# Designing an antibody Fv against a bacterial DUF2007 domain-containing protein

Target, DUF2007 domain-containing protein: MSSSEKMVEVYRASGEMQARVIQGLLESYGIPCLLKSDAASSVHAFTVDGMGEVRVMVWESMLDEAEKLIQGKDNG

Starting Fv, numbered sequentially along each chain: VH: QVQLQESGAEVMKPGASVKISCKATGYDILYYPTEWVKQRPGHGLEWIGEILPDLGRLYYNEKFKGKATFTADTSSNTAYMQLSSLTSEDSAVYYCARTDVSDSYWGQGTTLTVSS VL: DIELTQSPATLSVTPGDSVSLSCRASQSISKLLHWYQQKSHESPRLLIKYANQLASGIPSRFSGSGSGTDFTLSINSVETEDFGMYFCQQSSSLPRTFGGGTKLEIK

Backbone model:
Amino acid sequence: MSSSEKMVEVYRASGEMQARVIQGLLESYGIPCLLKSDAASSVHAFTVDGMGEVRVMVWESMLDEAEKLIQGKDNG
Amino acid sequence: QVQLQESGAEVMKPGASVKISCKATGYDILYYPTEWVKQRPGHGLEWIGEILPDLGRLYYNEKFKGKATFTADTSSNTAYMQLSSLTSEDSAVYYCARTDVSDSYWGQGTTLTVSS
Amino acid sequence: DIELTQSPATLSVTPGDSVSLSCRASQSISKLLHWYQQKSHESPRLLIKYANQLASGIPSRFSGSGSGTDFTLSINSVETEDFGMYFCQQSSSLPRTFGGGTKLEIK
């Protein structure tokens, strides 16, 4: 991880609780992540349910791994 | 404040099944992964797998598929691991755990002894 | 499965010494390497997450470094409470795996 590395969105949750569950999963694997809820972003990206959306952000170098965990199939 | 308390030590015969409980306090197991880990002398620590009820996530290490079964009872805030068809190789200490960004929380360990 | 090789197997030191413990992965695991301490008859305790992030309540004499395949846990000025087993764990690939451990013991 370099000082210039960006955080990118891996998941867009419809609410805070959903975002926290995704964050908890990623963090249990040691993937650092940040939740962003931005009123200014809501104005630019407004949809029917755009208000209250929470973005789950990870380092760009971790994006593929994080996506695999979120979209991964259980094996049980 | 966060605590995981496991069921007590078990002595079992080969071929039996056992169910180890992991009661959580201080948080809701519905929303966080519960992991299971096996520890034997000479074999170190082995990750068995995890359950995250809100996402419907059940993941087993291939080594333990068919051996271990995870369930959770969110009304009692308790996770369970059942081990089937016990052999002497299943004799170990079993931990449940939850980890997050800056902490880990582990049960006290459940000692299982399988003897003929 | 990713194999983690820890060295040395045993490290005998006097309190006040500074030490480094090695963990090597069989393939790149980026920074998804974590360090645990386990004292006799106790559960594991998280020390370091994501290669170099100190866990809550862990003294600053502990530090971690590395990326890819080679990782180091450093203890600056070992205290008597630090003796015990140290394990590395990776979470880059399923299943998660642990190293075989390093025993830190009093000389």

All structures and binding effects described here are computed, not measured.

## Mutant 1: heavy-chain R57Y

If heavy-chain R57Y is made, the binder is predicted to bind the target far worse than the starting design. The arginine, in CDR-H2, hydrogen-bonds to target Y29. Tyrosine is uncharged and less flexible, so it may be unable to reproduce that bond, although the mutant's placement is too uncertain to tell. Arginine stays.

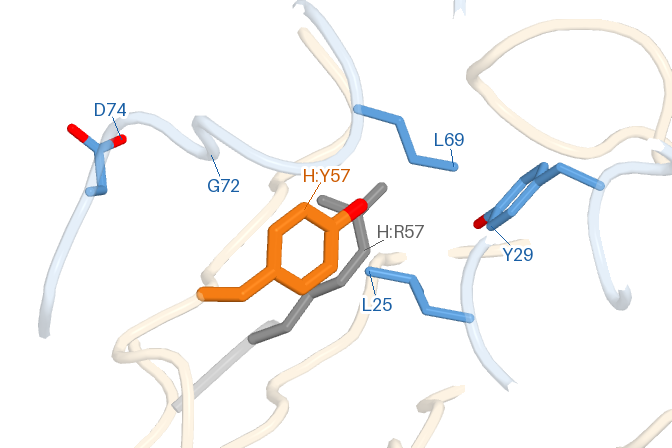
Heavy-chain R57Y near target L25, Y29 and L69, with the old side chain in gray, the new one in orange and target residues in blue. Here and below, any dashes link polar atoms that lie close in one sampled model; the description keeps to bonds found in a majority of the models.

## Mutant 2: light-chain R96H

With light-chain R96H, the binder appears in the prediction to bind much less tightly. This CDR-L3 arginine hydrogen-bonds to the side chain and backbone of target S28 and lies against target Y29. The mutant has no reliable docked position. Histidine is probably too short to span the same partners, and the substitution is dropped.

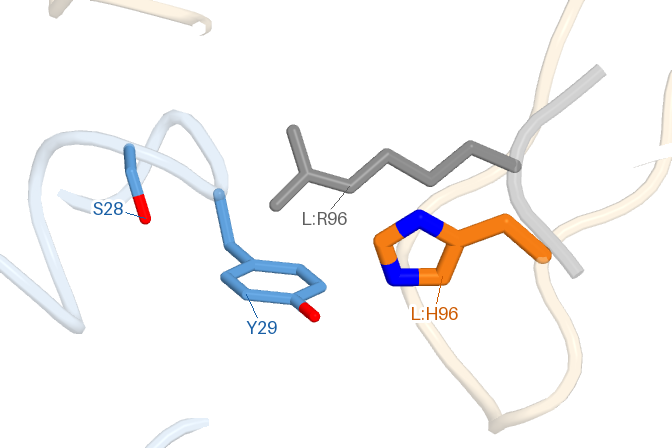
Light-chain R96H beside target S28 and Y29.

## Mutant 3: heavy-chain L52F + L58F + T99H and light-chain L32V

For the variant with heavy-chain L52F + L58F + T99H and light-chain L32V, the modelled interface binds far worse. Originally, heavy-chain L52 rests on target L25, the heavy-chain L58 backbone bonds to the target's tail (D74 to G76), and heavy-chain T99 grazes target S28. Light-chain L32 covers target G30, I31 and M62.

The heavy-chain substitutions add bulky rings, while valine shortens a contacting side chain. No dependable complex emerges, and the blame cannot be apportioned. None is kept.

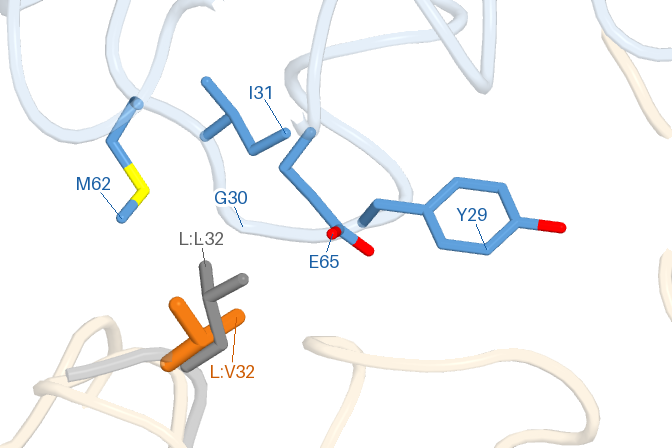
Light-chain L32V near target G30, I31 and M62, with the mutant laid onto the earlier design's pose.

## Mutant 4: heavy-chain E50I

With heavy-chain E50I, the binder is expected to grip the target far worse. The CDR-H2 glutamate touches target Y29 and hydrogen-bonds to it. Isoleucine cannot accept a bond from a tyrosine hydroxyl, which plausibly explains the loss, though the mutant cannot be placed with confidence. Glutamate stays.

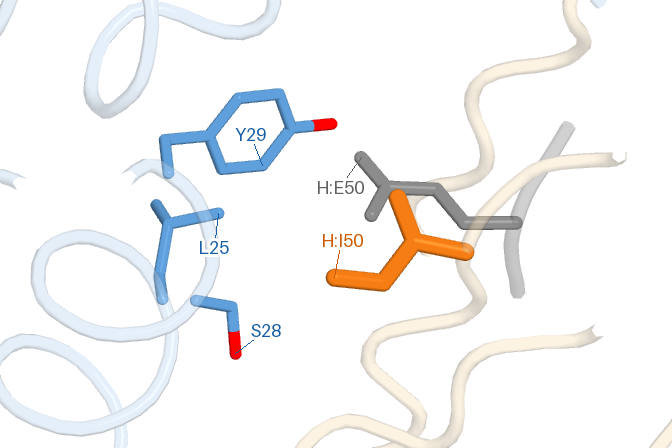
Heavy-chain E50I near target L25, S28 and Y29.

## Mutant 5: heavy-chain Y31A

Carrying heavy-chain Y31A, the binder is predicted to attach less firmly. The CDR-H1 tyrosine lies across M17 and V21, a hydrophobic patch on a target helix. Alanine's methyl group probably leaves much of that patch uncovered, although the new binding geometry is uncertain. The tyrosine is retained.

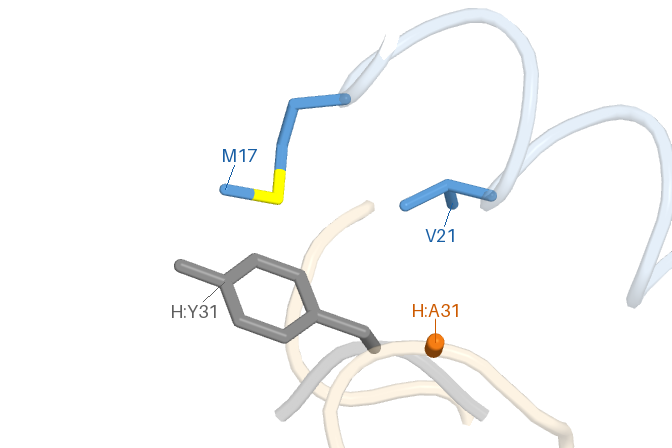
Heavy-chain Y31A beside target M17 and V21.

## Mutant 6: heavy-chain S102L

If heavy-chain S102L is made, the binder is computed to bind far worse. This CDR-H3 serine has no persistent contact with the target, and the mutant yields no trustworthy complex, so contacts do not explain the result. Leucine might disturb the loop's shape. Serine stays.

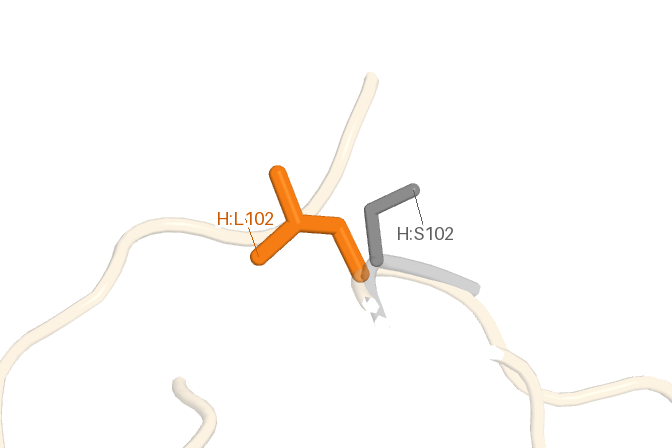
Heavy-chain S102L, with the mutant laid onto the earlier design's pose and no target residue close enough to draw.

## Mutant 7: light-chain K31M

With light-chain K31M, the modelled binder appears to bind much less tightly. The CDR-L1 lysine only brushes target M1, and the mutant's position is unresolved. Methionine removes a positive charge, but so faint a contact does not account for the drop. The starting sequence remains the best design so far.

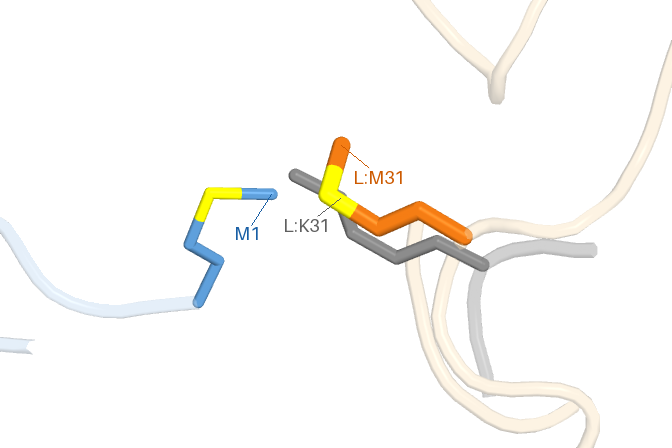
Light-chain K31M near target M1.

## Mutant 8: heavy-chain L52I

For the heavy-chain L52I variant, the interface is predicted to bind better. Both side chains rest against target L25, but isoleucine branches closer to the backbone, and the binder shifts on the target.

Heavy-chain L55 now reaches target Q18, light-chain L32 meets target Y29, and light-chain S91 hydrogen-bonds to the target S28 backbone. In exchange, heavy-chain P33, E50 and D54 lose their packing against target L25, Y29 and V21, respectively. The benefit probably comes from this reseating, since position 52 keeps the same partner. This becomes the best design so far.

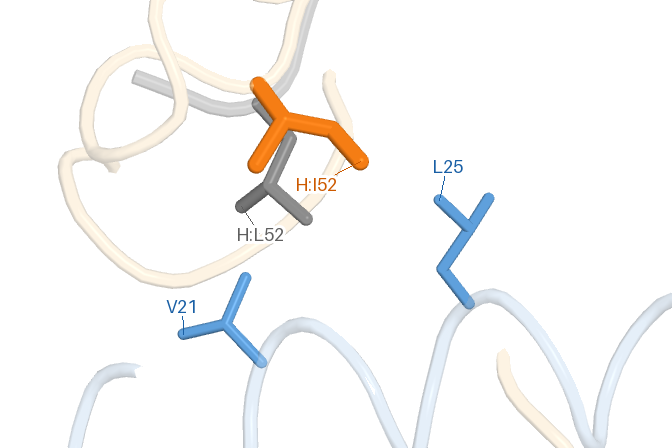
Heavy-chain L52I beside target V21 and L25, with the old binder laid onto the new pose.

## Mutant 9: light-chain S92R

With light-chain S92R, the binder is predicted to grip the target better than the best design so far. The CDR-L3 serine only skims target Y29, E65 and N75. Arginine forms a salt bridge with target E65, and its backbone hydrogen-bonds to target N75. A long, positive side chain seems well suited to reaching this acidic site. The substitution is carried forward with heavy-chain L52I.

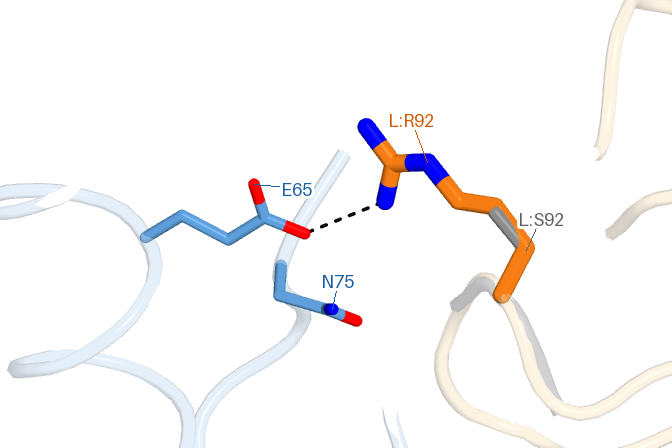
Light-chain S92R beside target E65 and N75.

## Mutant 10: heavy-chain R57Y

Carrying heavy-chain R57Y, the binder is expected to attach less firmly than the best design so far. In this background, the arginine lies along target L25 and G72 and hydrogen-bonds to the target L69 backbone. Tyrosine preserves the packing but loses the bond.

Hydrogen bonds also vanish between heavy-chain Y59 and target D74, and between the backbones of light-chain R92 and L94 and target N75. The arginine may therefore help hold the target's tail in register, and it is kept.

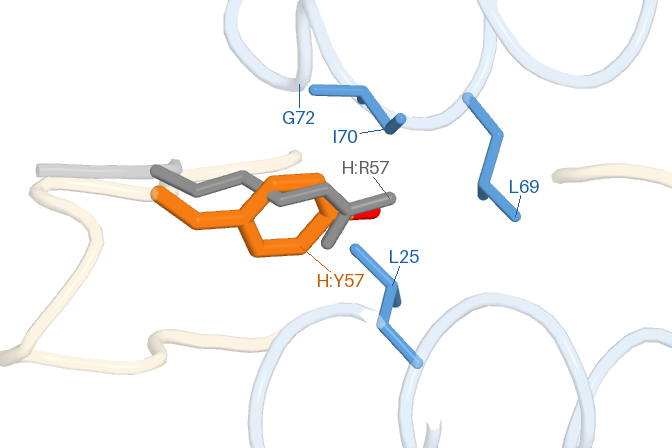
Heavy-chain R57Y among target L25, L69, I70 and G72.

## Mutant 11: heavy-chain Y31W + L55D + R57I and light-chain Q27T

If heavy-chain Y31W + L55D + R57I and light-chain Q27T are made, the binder is predicted to bind far worse. Beforehand, heavy-chain Y31 covers target M17 and V21, heavy-chain L55 nestles against target Q18, V21 and I22, and light-chain Q27 has no lasting contact.

Tryptophan needs more room, aspartate brings charge to a largely hydrophobic surface, and isoleucine cannot make the arginine's bond to target L69. Any of these could contribute, but the mutant has no reliable placement and the effects are not separated. All are discarded.

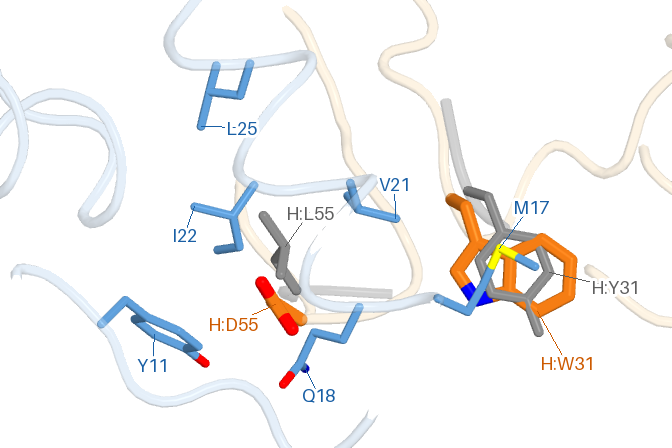
Heavy-chain Y31W + L55D near target M17, Q18, V21 and I22, with the mutant laid onto the earlier design's pose.

## Mutant 12: heavy-chain D54E + G56E + V101P and light-chain S93K

With heavy-chain D54E + G56E + V101P and light-chain S93K, the binder appears in the prediction to bind more tightly. Light-chain S93 only grazes target N75 and G76, whereas lysine forms a salt bridge with target E65, leans on target N75 and hydrogen-bonds to its backbone. Neighboring light-chain R92 gains a bond to the target Y29 backbone.

In the heavy chain, the longer E54 turns a glancing touch on target Q18 and V21 into packing. Position 56 makes no steady contact before or after, and P101 gives up valine's contacts with target E27 and S28. The new contacts plausibly outweigh that loss, but no substitution can be credited alone. All four enter the best design so far.

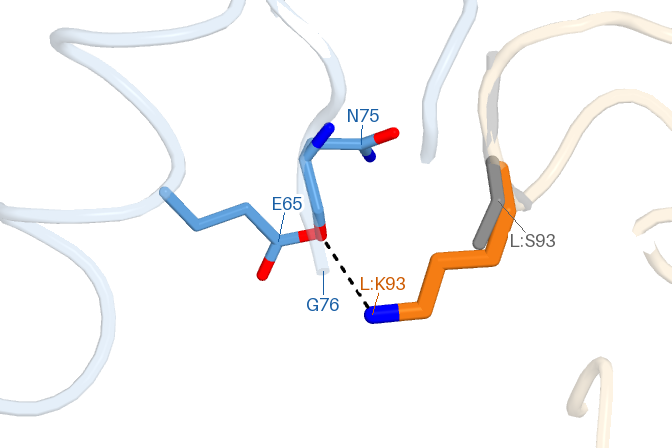
Light-chain S93K beside target E65, N75 and G76.

## Mutant 13: heavy-chain Y59R + D100S and light-chain Y50L + S91G

For the variant with heavy-chain Y59R + D100S and light-chain Y50L + S91G, the computed interface binds far worse. Heavy-chain Y59 lies against target G72 and D74 and hydrogen-bonds to the latter. Arginine instead bonds to the target K68 backbone and forms a salt bridge with target D74, as does heavy-chain K65. Heavy-chain S100 comes to brush target S28.

In the light chain, L50 loses tyrosine's faint touch on target E27 and S28, G91 loses the bond to the target S28 backbone, and R92 and K93 release target N75. The new salt bridges seem not to repay these losses, and the set is rejected.

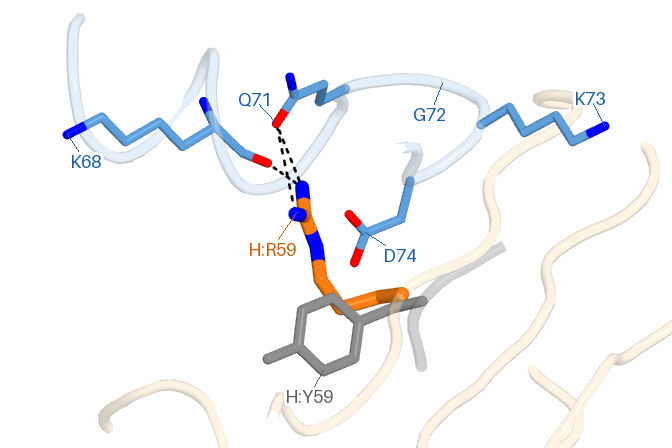
Heavy-chain Y59R near target K68, G72 and D74.

## Mutant 14: heavy-chain Y31N + Y59N and light-chain Y50N + S91F

With heavy-chain Y31N + Y59N and light-chain Y50N + S91F, the binder is predicted to grip far worse. Heavy-chain N31 only skims target M17 and V21, heavy-chain N59 loses target G72 and D74, and light-chain N50 has no steady contact. Light-chain F91 trades the bond to target S28 for packing against target Y29.

The binder shifts, with heavy-chain E50 and light-chain R96 gaining contacts while heavy-chain R57 and light-chain L32 and R92 lose some. Replacing broad rings with small amides probably sacrifices useful surface, though no single cause is isolated. None is kept.

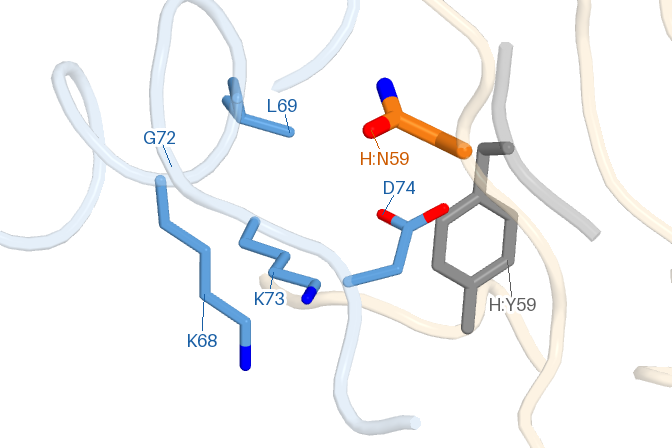
Heavy-chain Y59N near target K68, L69, G72 and D74.

## Mutant 15: light-chain R96I

Carrying light-chain R96I, the binder is expected to attach much less firmly than the best design so far. Isoleucine still touches target Y29 but cannot make the hydrogen bond that arginine now forms with it. Although heavy-chain P101 gains contact with target E27 and S28, light-chain R92 loses its bond to target Y29, and light-chain K93 loses its bonds to target E65 and N75.

Together with the histidine mutant, this suggests that the site needs both reach and hydrogen bonding. Arginine stays.

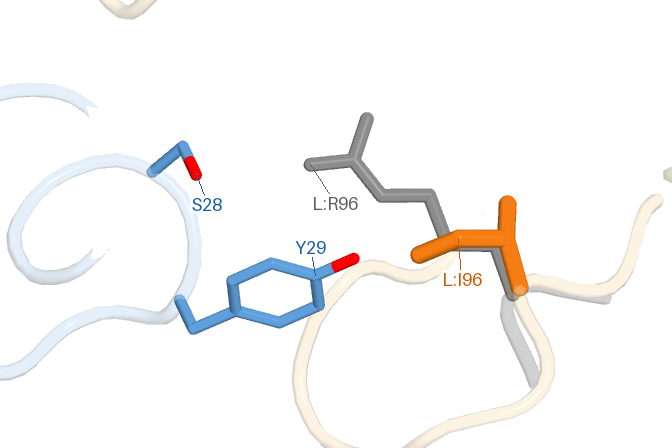
Light-chain R96I beside target S28 and Y29.

## Mutant 16: heavy-chain R57K

If heavy-chain R57K is made, the binder is predicted to bind far worse. Lysine keeps the charge and the contact with target L25, but loses target G72 and the bond to the target L69 backbone. Heavy-chain L55 also leaves target Q18, and light-chain K93 loses its salt bridge to target E65. As tyrosine also falls short here, arginine's long reach and flat, hydrogen-bonding tip probably matter more than charge or bulk alone. It is retained.

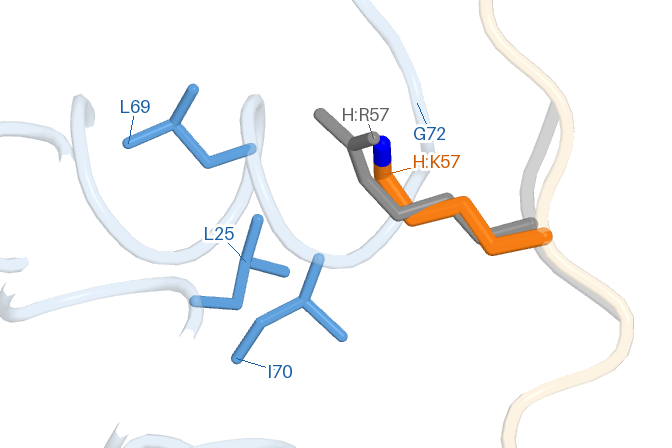
Heavy-chain R57K among target L25, L69, I70 and G72.

## What the target wants from a binder

The best design overall is mutant 12, which carries heavy-chain L52I + D54E + G56E + V101P and light-chain S92R + S93K. It is predicted to bind far better than the starting design, with a confidently modelled interface.

Final sequence: VH: QVQLQESGAEVMKPGASVKISCKATGYDILYYPTEWVKQRPGHGLEWIGEIIPELERLYYNEKFKGKATFTADTSSNTAYMQLSSLTSEDSAVYYCARTDPSDSYWGQGTTLTVSS VL: DIELTQSPATLSVTPGDSVSLSCRASQSISKLLHWYQQKSHESPRLLIKYANQLASGIPSRFSGSGSGTDFTLSINSVETEDFGMYFCQQSRKLPRTFGGGTKLEIK

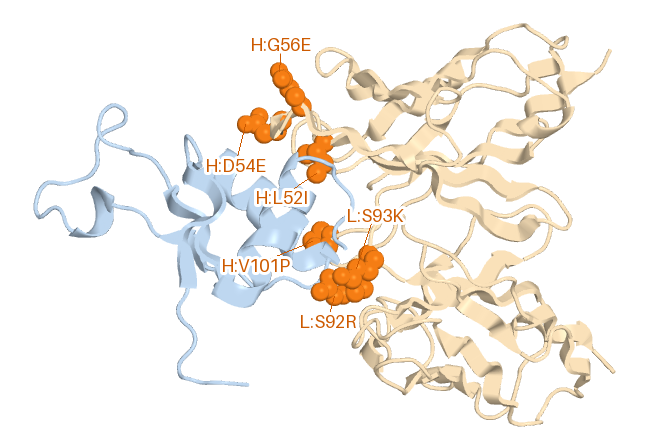
The whole final complex, with the target in pale blue, the binder in pale orange and side chains that differ from the start as orange spheres.

Along the target helix bearing M17, Q18, V21, I22 and L25, the predictions favor close, mostly hydrophobic cover: an aromatic ring at heavy-chain 31, isoleucine at 52 and leucine at 55, with E54 alongside. At target S28 and Y29, they favor hydrogen-bonding partners, namely heavy-chain E50 and light-chain S91 and R96, with light-chain L32 and L94 flanking the tyrosine.

Near target E65, the models prefer long, positive side chains at light-chain 92 and 93, with the evidence clearest for R92. These residues and the light-chain L94 backbone also engage target N75, while heavy-chain R57 and Y59 hold target L69, G72 and D74.

The predictions argue against replacing heavy-chain R57 or light-chain R96, even where charge or packing survives, against shrinking heavy-chain Y31, and against removing the polar partners of target Y29. They also disfavor hydrophobic replacements for heavy-chain S102 and light-chain K31, although those residues make little or no contact with the target.